# A minibinder for a DUF2262 domain-containing protein

The target was a DUF2262 domain-containing protein from Microbacteriaceae.

Target sequence: MDDLPQSVVIGGAEFSRVDSDDSIACWTSTIDVDGSRSWSVNIVIDPAAAPDAAVRERAATVCSGWEGYVEIAADYLLERLREPQFALEPSELVKLDAAESPFDAPEAVIWGDGSWMLRFAESSLEMADPFGIGVRFEGTTATAVEDLSDADPV

Starting minibinder sequence: RSRRERERWLLAILLAAFDIAADRNGRVDRERVDRIYEIISEYFDEDDPDVQYLRERYERLQQ

The predicted pose of the binder on its target:
């Protein structure tokens, strides 16, 4: 057992440590939506270490602006995934035009250097099976699509 | 960054998501726990202690 905290309070939210591999540390806080669904904000530090001030500040910002960041990330994907490099087939492209969003189950992943990604754990797009699809942020600005389910190194 | 590094943090957050789905307001989100178990079972090493712990928890939920 390491000396890392089992919980951390950031911006009034409690982040609870996840039982996982000793080499990596993960803390999770939940964001309840309409009483029936909840999303998570995760702090993941590899190699395992306590969250420093930069990580804590990032977590507080992400939690306080959550709904806005979800909307930004979804809009970003809707614009970017039409680009030729993503090579979506027509049957997938039509999903981007649907009334119902193809992106669901938003979660944050905040790393030890304070960089972070908003991940949609569920999506109707085939490219998101099985790990979802992410949007990398620099500060508060979406900057990249993260294809988490890509089997090949890029 | 690397495929192996991505797999490590993905497993950790999937375990967290499972815990949330398994204990949501005293009820189990059945679709979510089944989905997470399916993903972990197919894409992660079944000899991994974290995977074994999850399997044991999943079996208890099945009663």

All structures and binding effects described here came from computation, and none was measured.

## Helix 1 and its neighbors

The first candidate carried the binder mutations R3E, L15E and Y43F, and the predicted binding call was no change. On helix 2, F43 rested against the target's P130 and F131 just as tyrosine had, suggesting that the hydroxyl was dispensable. On helix 1, E15 only grazed the target, like the leucine before it, while E3 sat near the target's similarly charged D152. The starting design remained the running best.

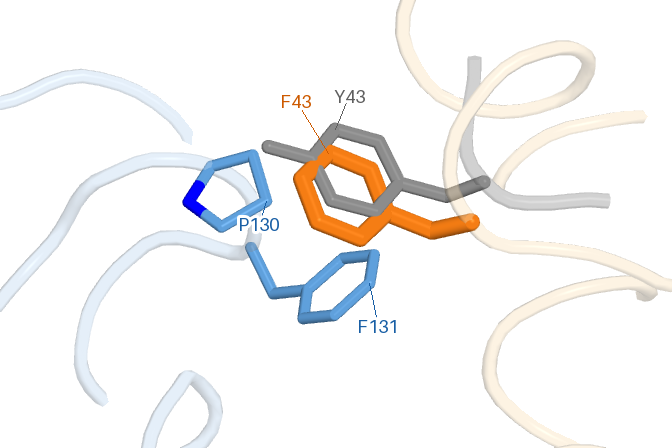
Y43F beside the target's P130 and F131, with the old side chain gray, the new one orange and target residues blue. These views use one predicted model apiece and draw its polar contacts as dashes; the text follows the consensus of the predictions, so the two can differ.

Introducing A16G, N25G and V33I kept predicted affinity about level, so none was retained. The binder's A16 had nestled against the target's V18 and T28, whereas glycine merely brushed V18. Positions 25 and 33 stayed clear of the target. Elsewhere, the binder's L15 reached the target's S20, and its R24 traded a hydrogen bond to the target's S36 backbone for a salt bridge with the target's D32. These gains may have offset the losses.

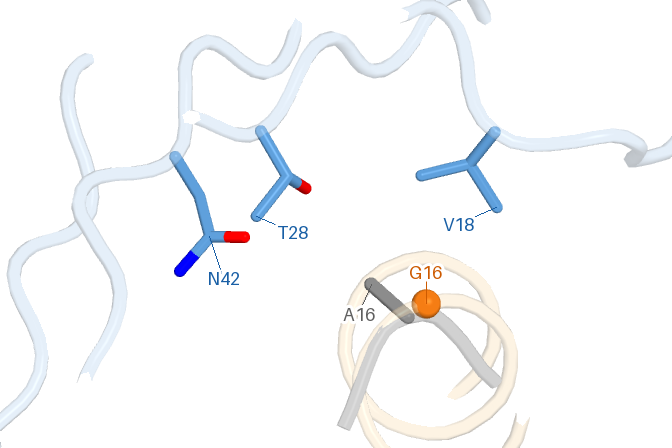
A16G with the target's V18, T28 and N42.

Owing to L15F, I20D and F44V, the modelled complex weakened greatly, and the candidate was discarded. The binder adopted a different pose. I20 had lain against the target's T30, but D20 met the target's W111 and R136. V44 lost the contact with the target's F131, which the binder's F15 now touched instead. Charging one hydrophobic contact while shrinking another plausibly undermined the original fit, although no single mutation could be blamed.

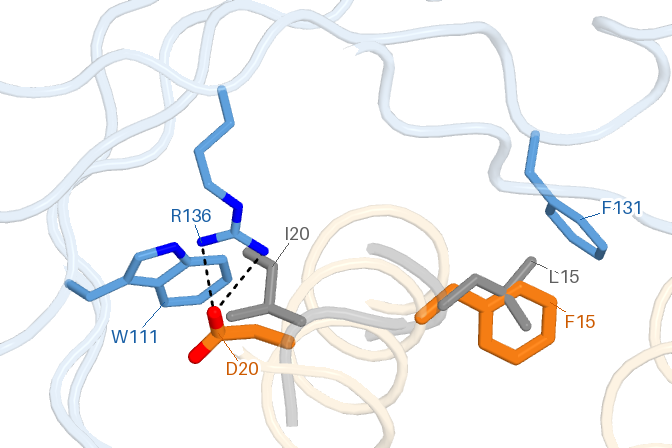
I20D and L15F with the target's W111, F131 and R136, the old binder overlaid on the new pose.

For W9D with A12L, the predicted call was a large loss, and the starting design stood. This candidate could not be placed reliably on the target, so its contacts were unknown. The binder's A12 had touched the target's C26, while W9 had covered the target's V44, V109, W111, M117 and L148. A small, charged aspartate is a poor substitute on such a broad hydrophobic surface, making W9D the likelier cause.

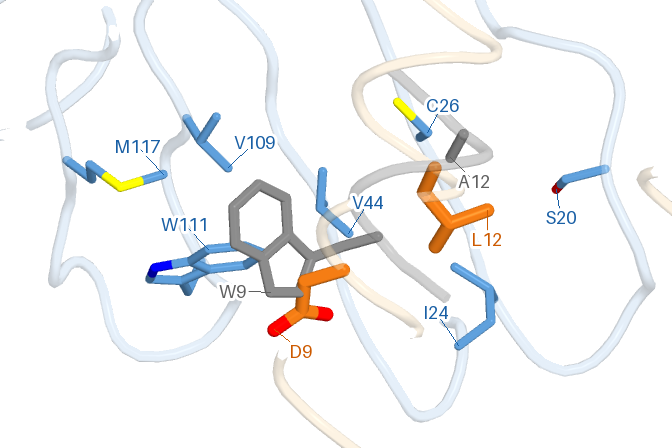
W9D and A12L with target residues including C26, V44, V109, W111 and M117.

Introducing R3H, A12L and L15I raised predicted affinity, and this candidate became the running best. L12 kept alanine's contact with the target's C26 and extended to its I24. I15 settled against the target's V18, which leucine had only skimmed, and H3 made no lasting contact. The binder's A16 slipped off V18, and its R6 lost a hydrogen bond to the target's D150 backbone. Fuller hydrophobic packing probably outweighed those losses, though the mutations were not separated. The acceptance of L12 also pointed to W9D as the previous candidate's problem.

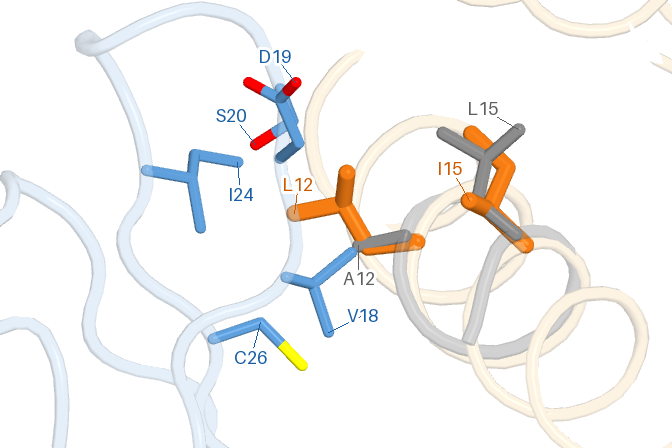
A12L and L15I with the target's V18, D19, S20, I24 and C26.

## Helix 1 and the loop after it

With R6M and A17N, the modelled complex held about as well as the running best, which stayed in place. Near the start of helix 1, R6 had grazed the target's A151 and D152, whereas M6 leaned on its F131. N17 turned a faint contact with the target's E107 into a hydrogen bond. However, the binder's R32 lost its salt bridge to E107, and its I13 lost touch with the target's R119, so the new contacts seemed to be an even trade.

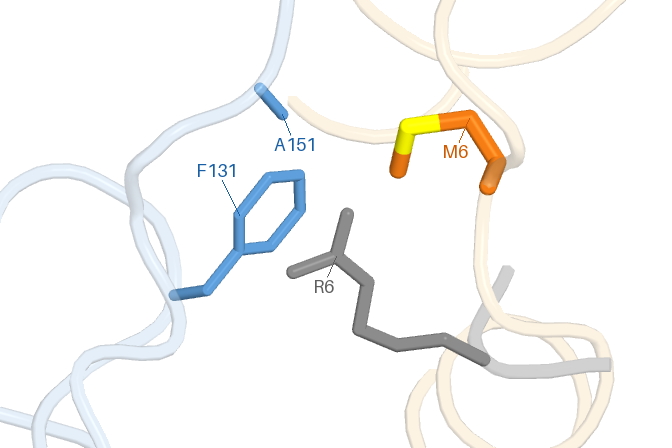
R6M with the target's F131 and A151, the old binder overlaid on the new pose.

The predicted call for H3R, R6F and G26V was a loss, and all three were dropped. F6 sat more firmly against the target's A151 than arginine had, and positions 3 and 26 engaged the target neither before nor after. The contacts did not explain the decline. Glycine allows backbone turns that valine resists, so G26V might have strained the binder's loop.

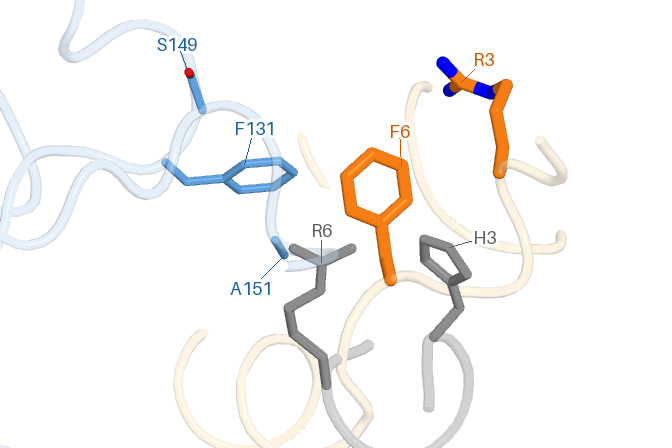
R6F and H3R with the target's F131, S149 and A151, the old binder overlaid on the new pose.

Introducing E5D and L12V left predicted affinity much the same, and the running best kept L12. The shorter valine still touched the target's C26 but no longer its I24, and D5 gave up a marginal contact with the target's D46. The binder's R8 also left I24 and hydrogen-bonded to the target's S23, while its A16 regained the target's V18. Reaching I24 was apparently optional when neighboring residues could adjust.

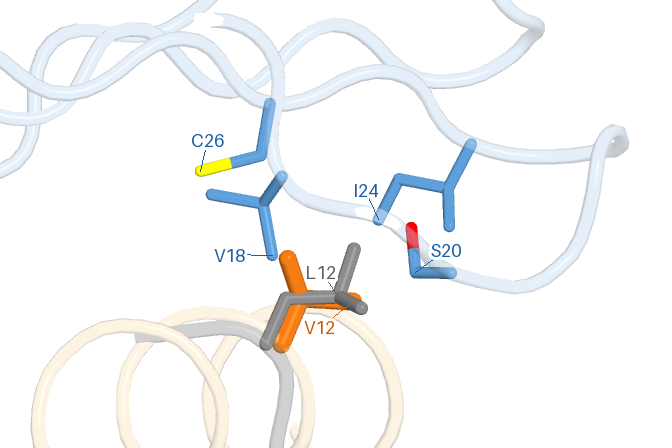
L12V with the target's V18, S20, I24 and C26.

Under R6S, R24L and D50A, the modelled complex stayed about as strong, and nothing was carried forward. In the loop, L24 lay against the target's R37 in place of arginine's salt bridge to the target's D32. S6 and, on helix 3, A50 lost their hold on the target, where D50 had touched S20. The binder's I15 also came off the target's V18. None of the three original side chains appeared essential.

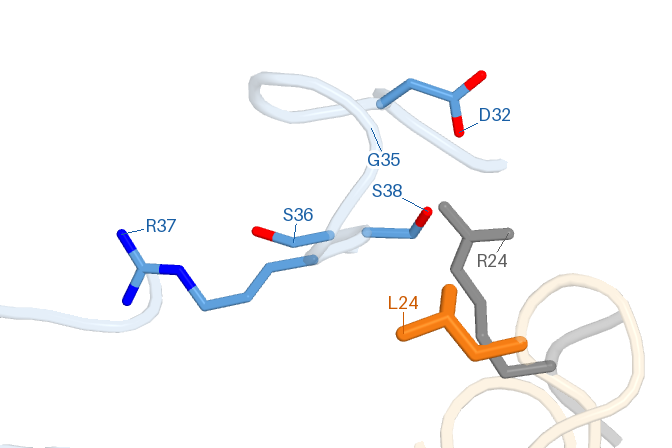
R24L with the target's D32, G35, S36, R37 and S38.

For L10E, I13L and Y53H, the predicted call was no change, leaving the running best as it was. L10 had rested on the target's F131, but E10 only brushed its L148. L13 preserved isoleucine's contacts with the target's N42 and V109, though not R119, and H53 lost a weak contact with the target's D19. The binder's R4 replaced its W9 against L148. Leucine probably sufficed at position 13 because it matches isoleucine in size and hydrophobicity.

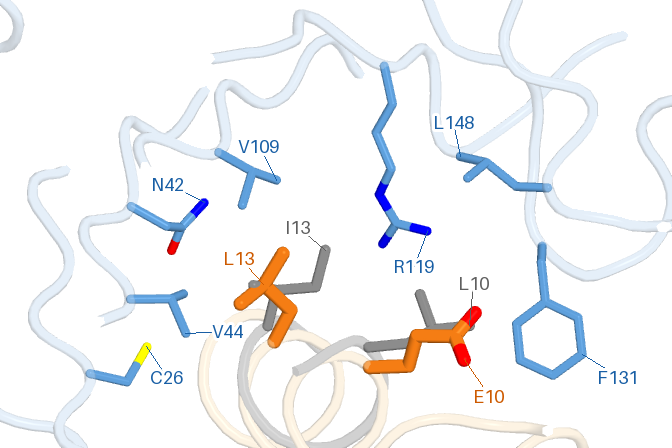
I13L and L10E with target residues including N42, V109, R119, F131 and L148.

## Helices 2 and 3 alongside helix 1

Introducing E31R and Y53K increased predicted affinity, and both joined the running best. On helix 2, E31 had made no stable contact, whereas R31 formed a salt bridge with the target's E122, despite lying near its positive R37. On helix 3, K53 turned tyrosine's glancing contact with the target's D19 into a salt bridge. Added positive charge likely suited this acidic target, but either mutation or both could have supplied the gain.

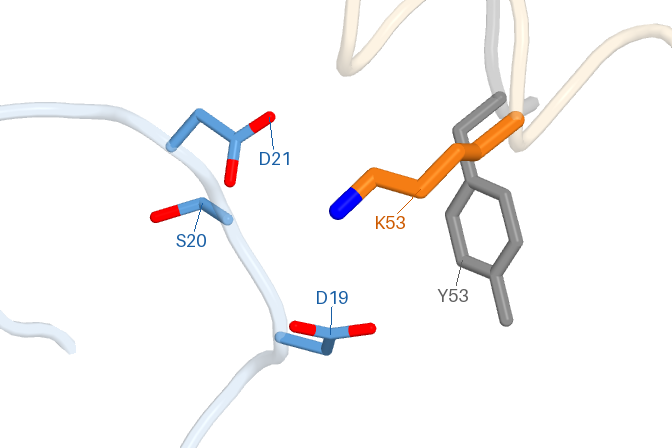
Y53K with the target's D19, S20 and D21.

After S2T and R6F, the modelled complex was about as stable as this new running best, and neither mutation was kept. Position 2 remained away from the target. F6 exchanged arginine's light touch on the target's A151 for packing against its F131. As with methionine earlier, reaching F131 from position 6 brought no evident benefit.

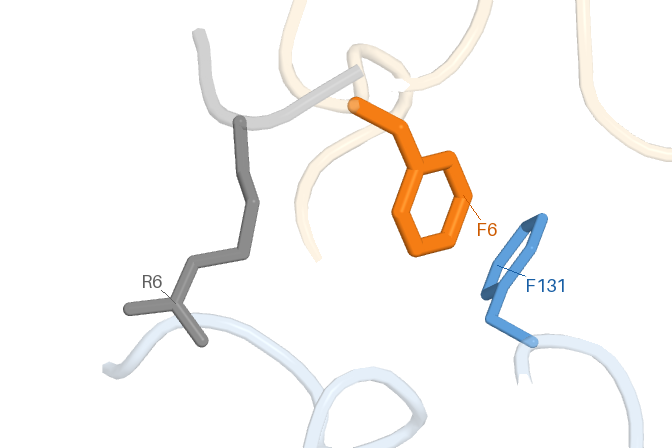
R6F with the target's F131, the old binder overlaid on the new pose.

The predicted call for A16D with R35K was a large loss, so the pair was rejected. D16 kept alanine's contact with the target's T28, added a hydrogen bond to it and touched the target's V18. On helix 2, K35 failed to maintain arginine's salt bridge with the target's D129. The binder's R8 gained a bridge to the target's D21, but its I13, I20 and R31 lost the target's R119, S40 and E122, respectively. Forcing a charge into a site that had accepted alanine and glycine may have been costly, as may the broken bridges.

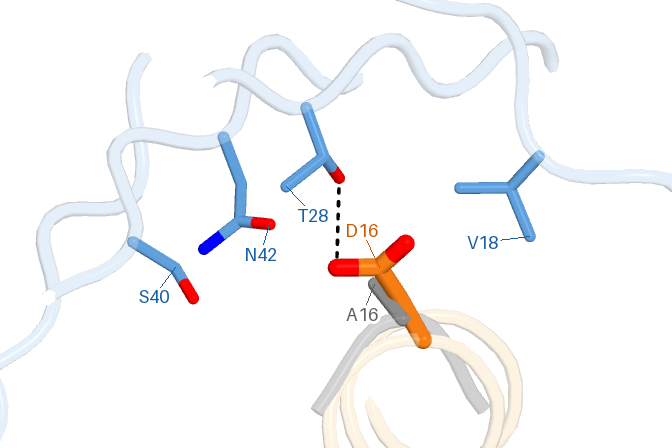
A16D with the target's V18, T28, S40 and N42.

## The length of helix 1

Introducing H3R, R6F and L10H lowered predicted affinity, and the running best was unchanged. H10 touched the target's F131 as leucine had, F6 shifted from arginine's spot near the target's A151 to its L148, and R3 made no lasting contact. These contacts offered no clear cause. Both candidates combining H3R with R6F lost ground, whereas R6F without H3R did not, which cast suspicion on H3R without isolating it.

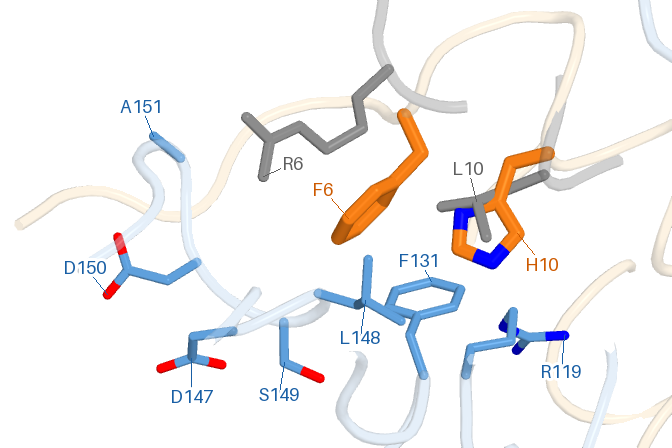
R6F and L10H with target residues including F131, L148 and A151.

Owing to A17L and R24K, the modelled complex weakened sharply, and both were set aside. No dependable binding pose emerged. Previously, A17 had just reached the target's E107, while R24 had lain along the target's R37 and hydrogen-bonded to its S36 backbone. Since position 24 had tolerated leucine, A17L was the stronger suspect. A bulky hydrophobic side chain might not fit beside E107, where asparagine had found a hydrogen bond.

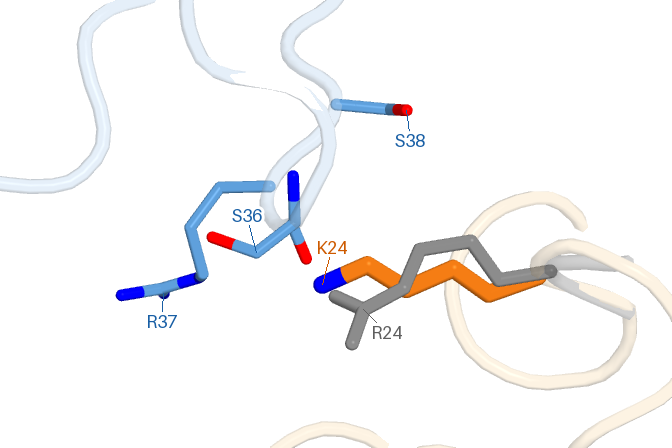
R24K with the target's S36, R37 and S38, the variant overlaid on the earlier design's pose.

For I13D with D29G, the predicted call was a large loss, and neither was adopted. I13 had fitted against the target's N42, V109 and R119. D13 hydrogen-bonded to N42 and formed a salt bridge with R119, but lost V109 and sat near the target's negative E107. The binder's R31 lost its bridge to the target's E122, while its R6 and Y43 gained the target's D150 and P153. Loop position 29 stayed off the interface, so I13D was the likelier cause, its polar bonds apparently failing to repay the lost hydrophobic packing.

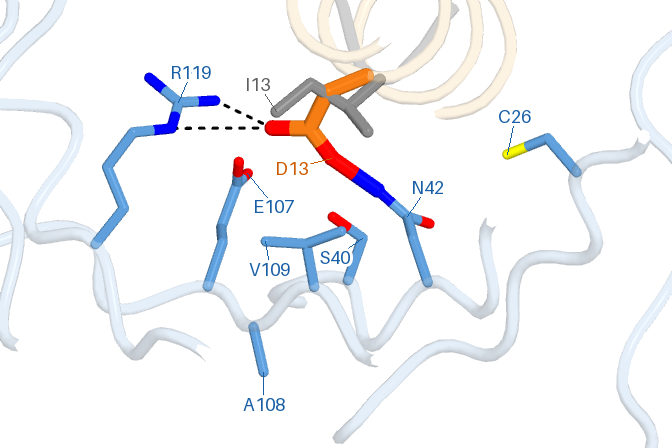
I13D with target residues including N42, E107, V109 and R119.

## The whole interface

The best design overall combined R3H, A12L, L15I, E31R and Y53K. It had a confidently modelled interface and was predicted to bind better than the starting design.

Final sequence: RSHRERERWLLLILIAAFDIAADRNGRVDRRRVDRIYEIISEYFDEDDPDVQKLRERYERLQQ

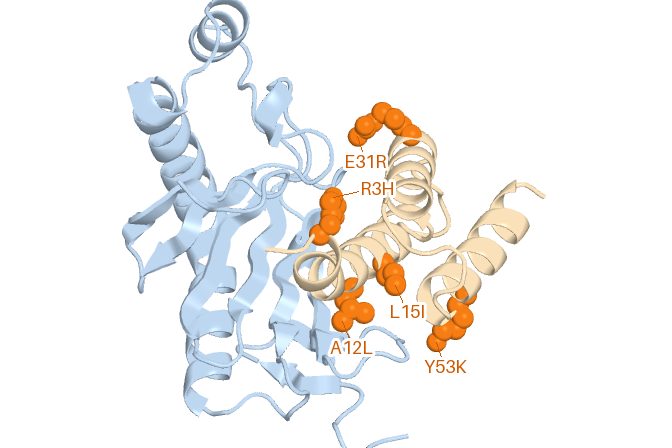
The final complex, with the target pale blue, the binder pale orange and side chains that differ from the start as orange spheres.

The predictions favored a hydrophobic face on helix 1. It placed the binder's W9 over the target's V109, W111, M117 and L148, isoleucine or leucine at position 13 against the target's V109, and I20 against the target's T30 and S40. Leucine or valine at binder position 12 and isoleucine at 15 suited the target's C26 and V18, with a small residue at 16. A second patch set the binder's I39, F44 and an aromatic residue at 43 against the target's P130 and F131.

Around these patches, the predictions favored positive binder side chains facing target acids: R31 and R32 by E122, R32 also by E107, R35 by D129 and K53 by D19. Binder position 6 was comparatively permissive. They argued against aspartate at binder positions 9, 13, 16 and 20, and more tentatively against leucine at 17, although each was tested only alongside other mutations.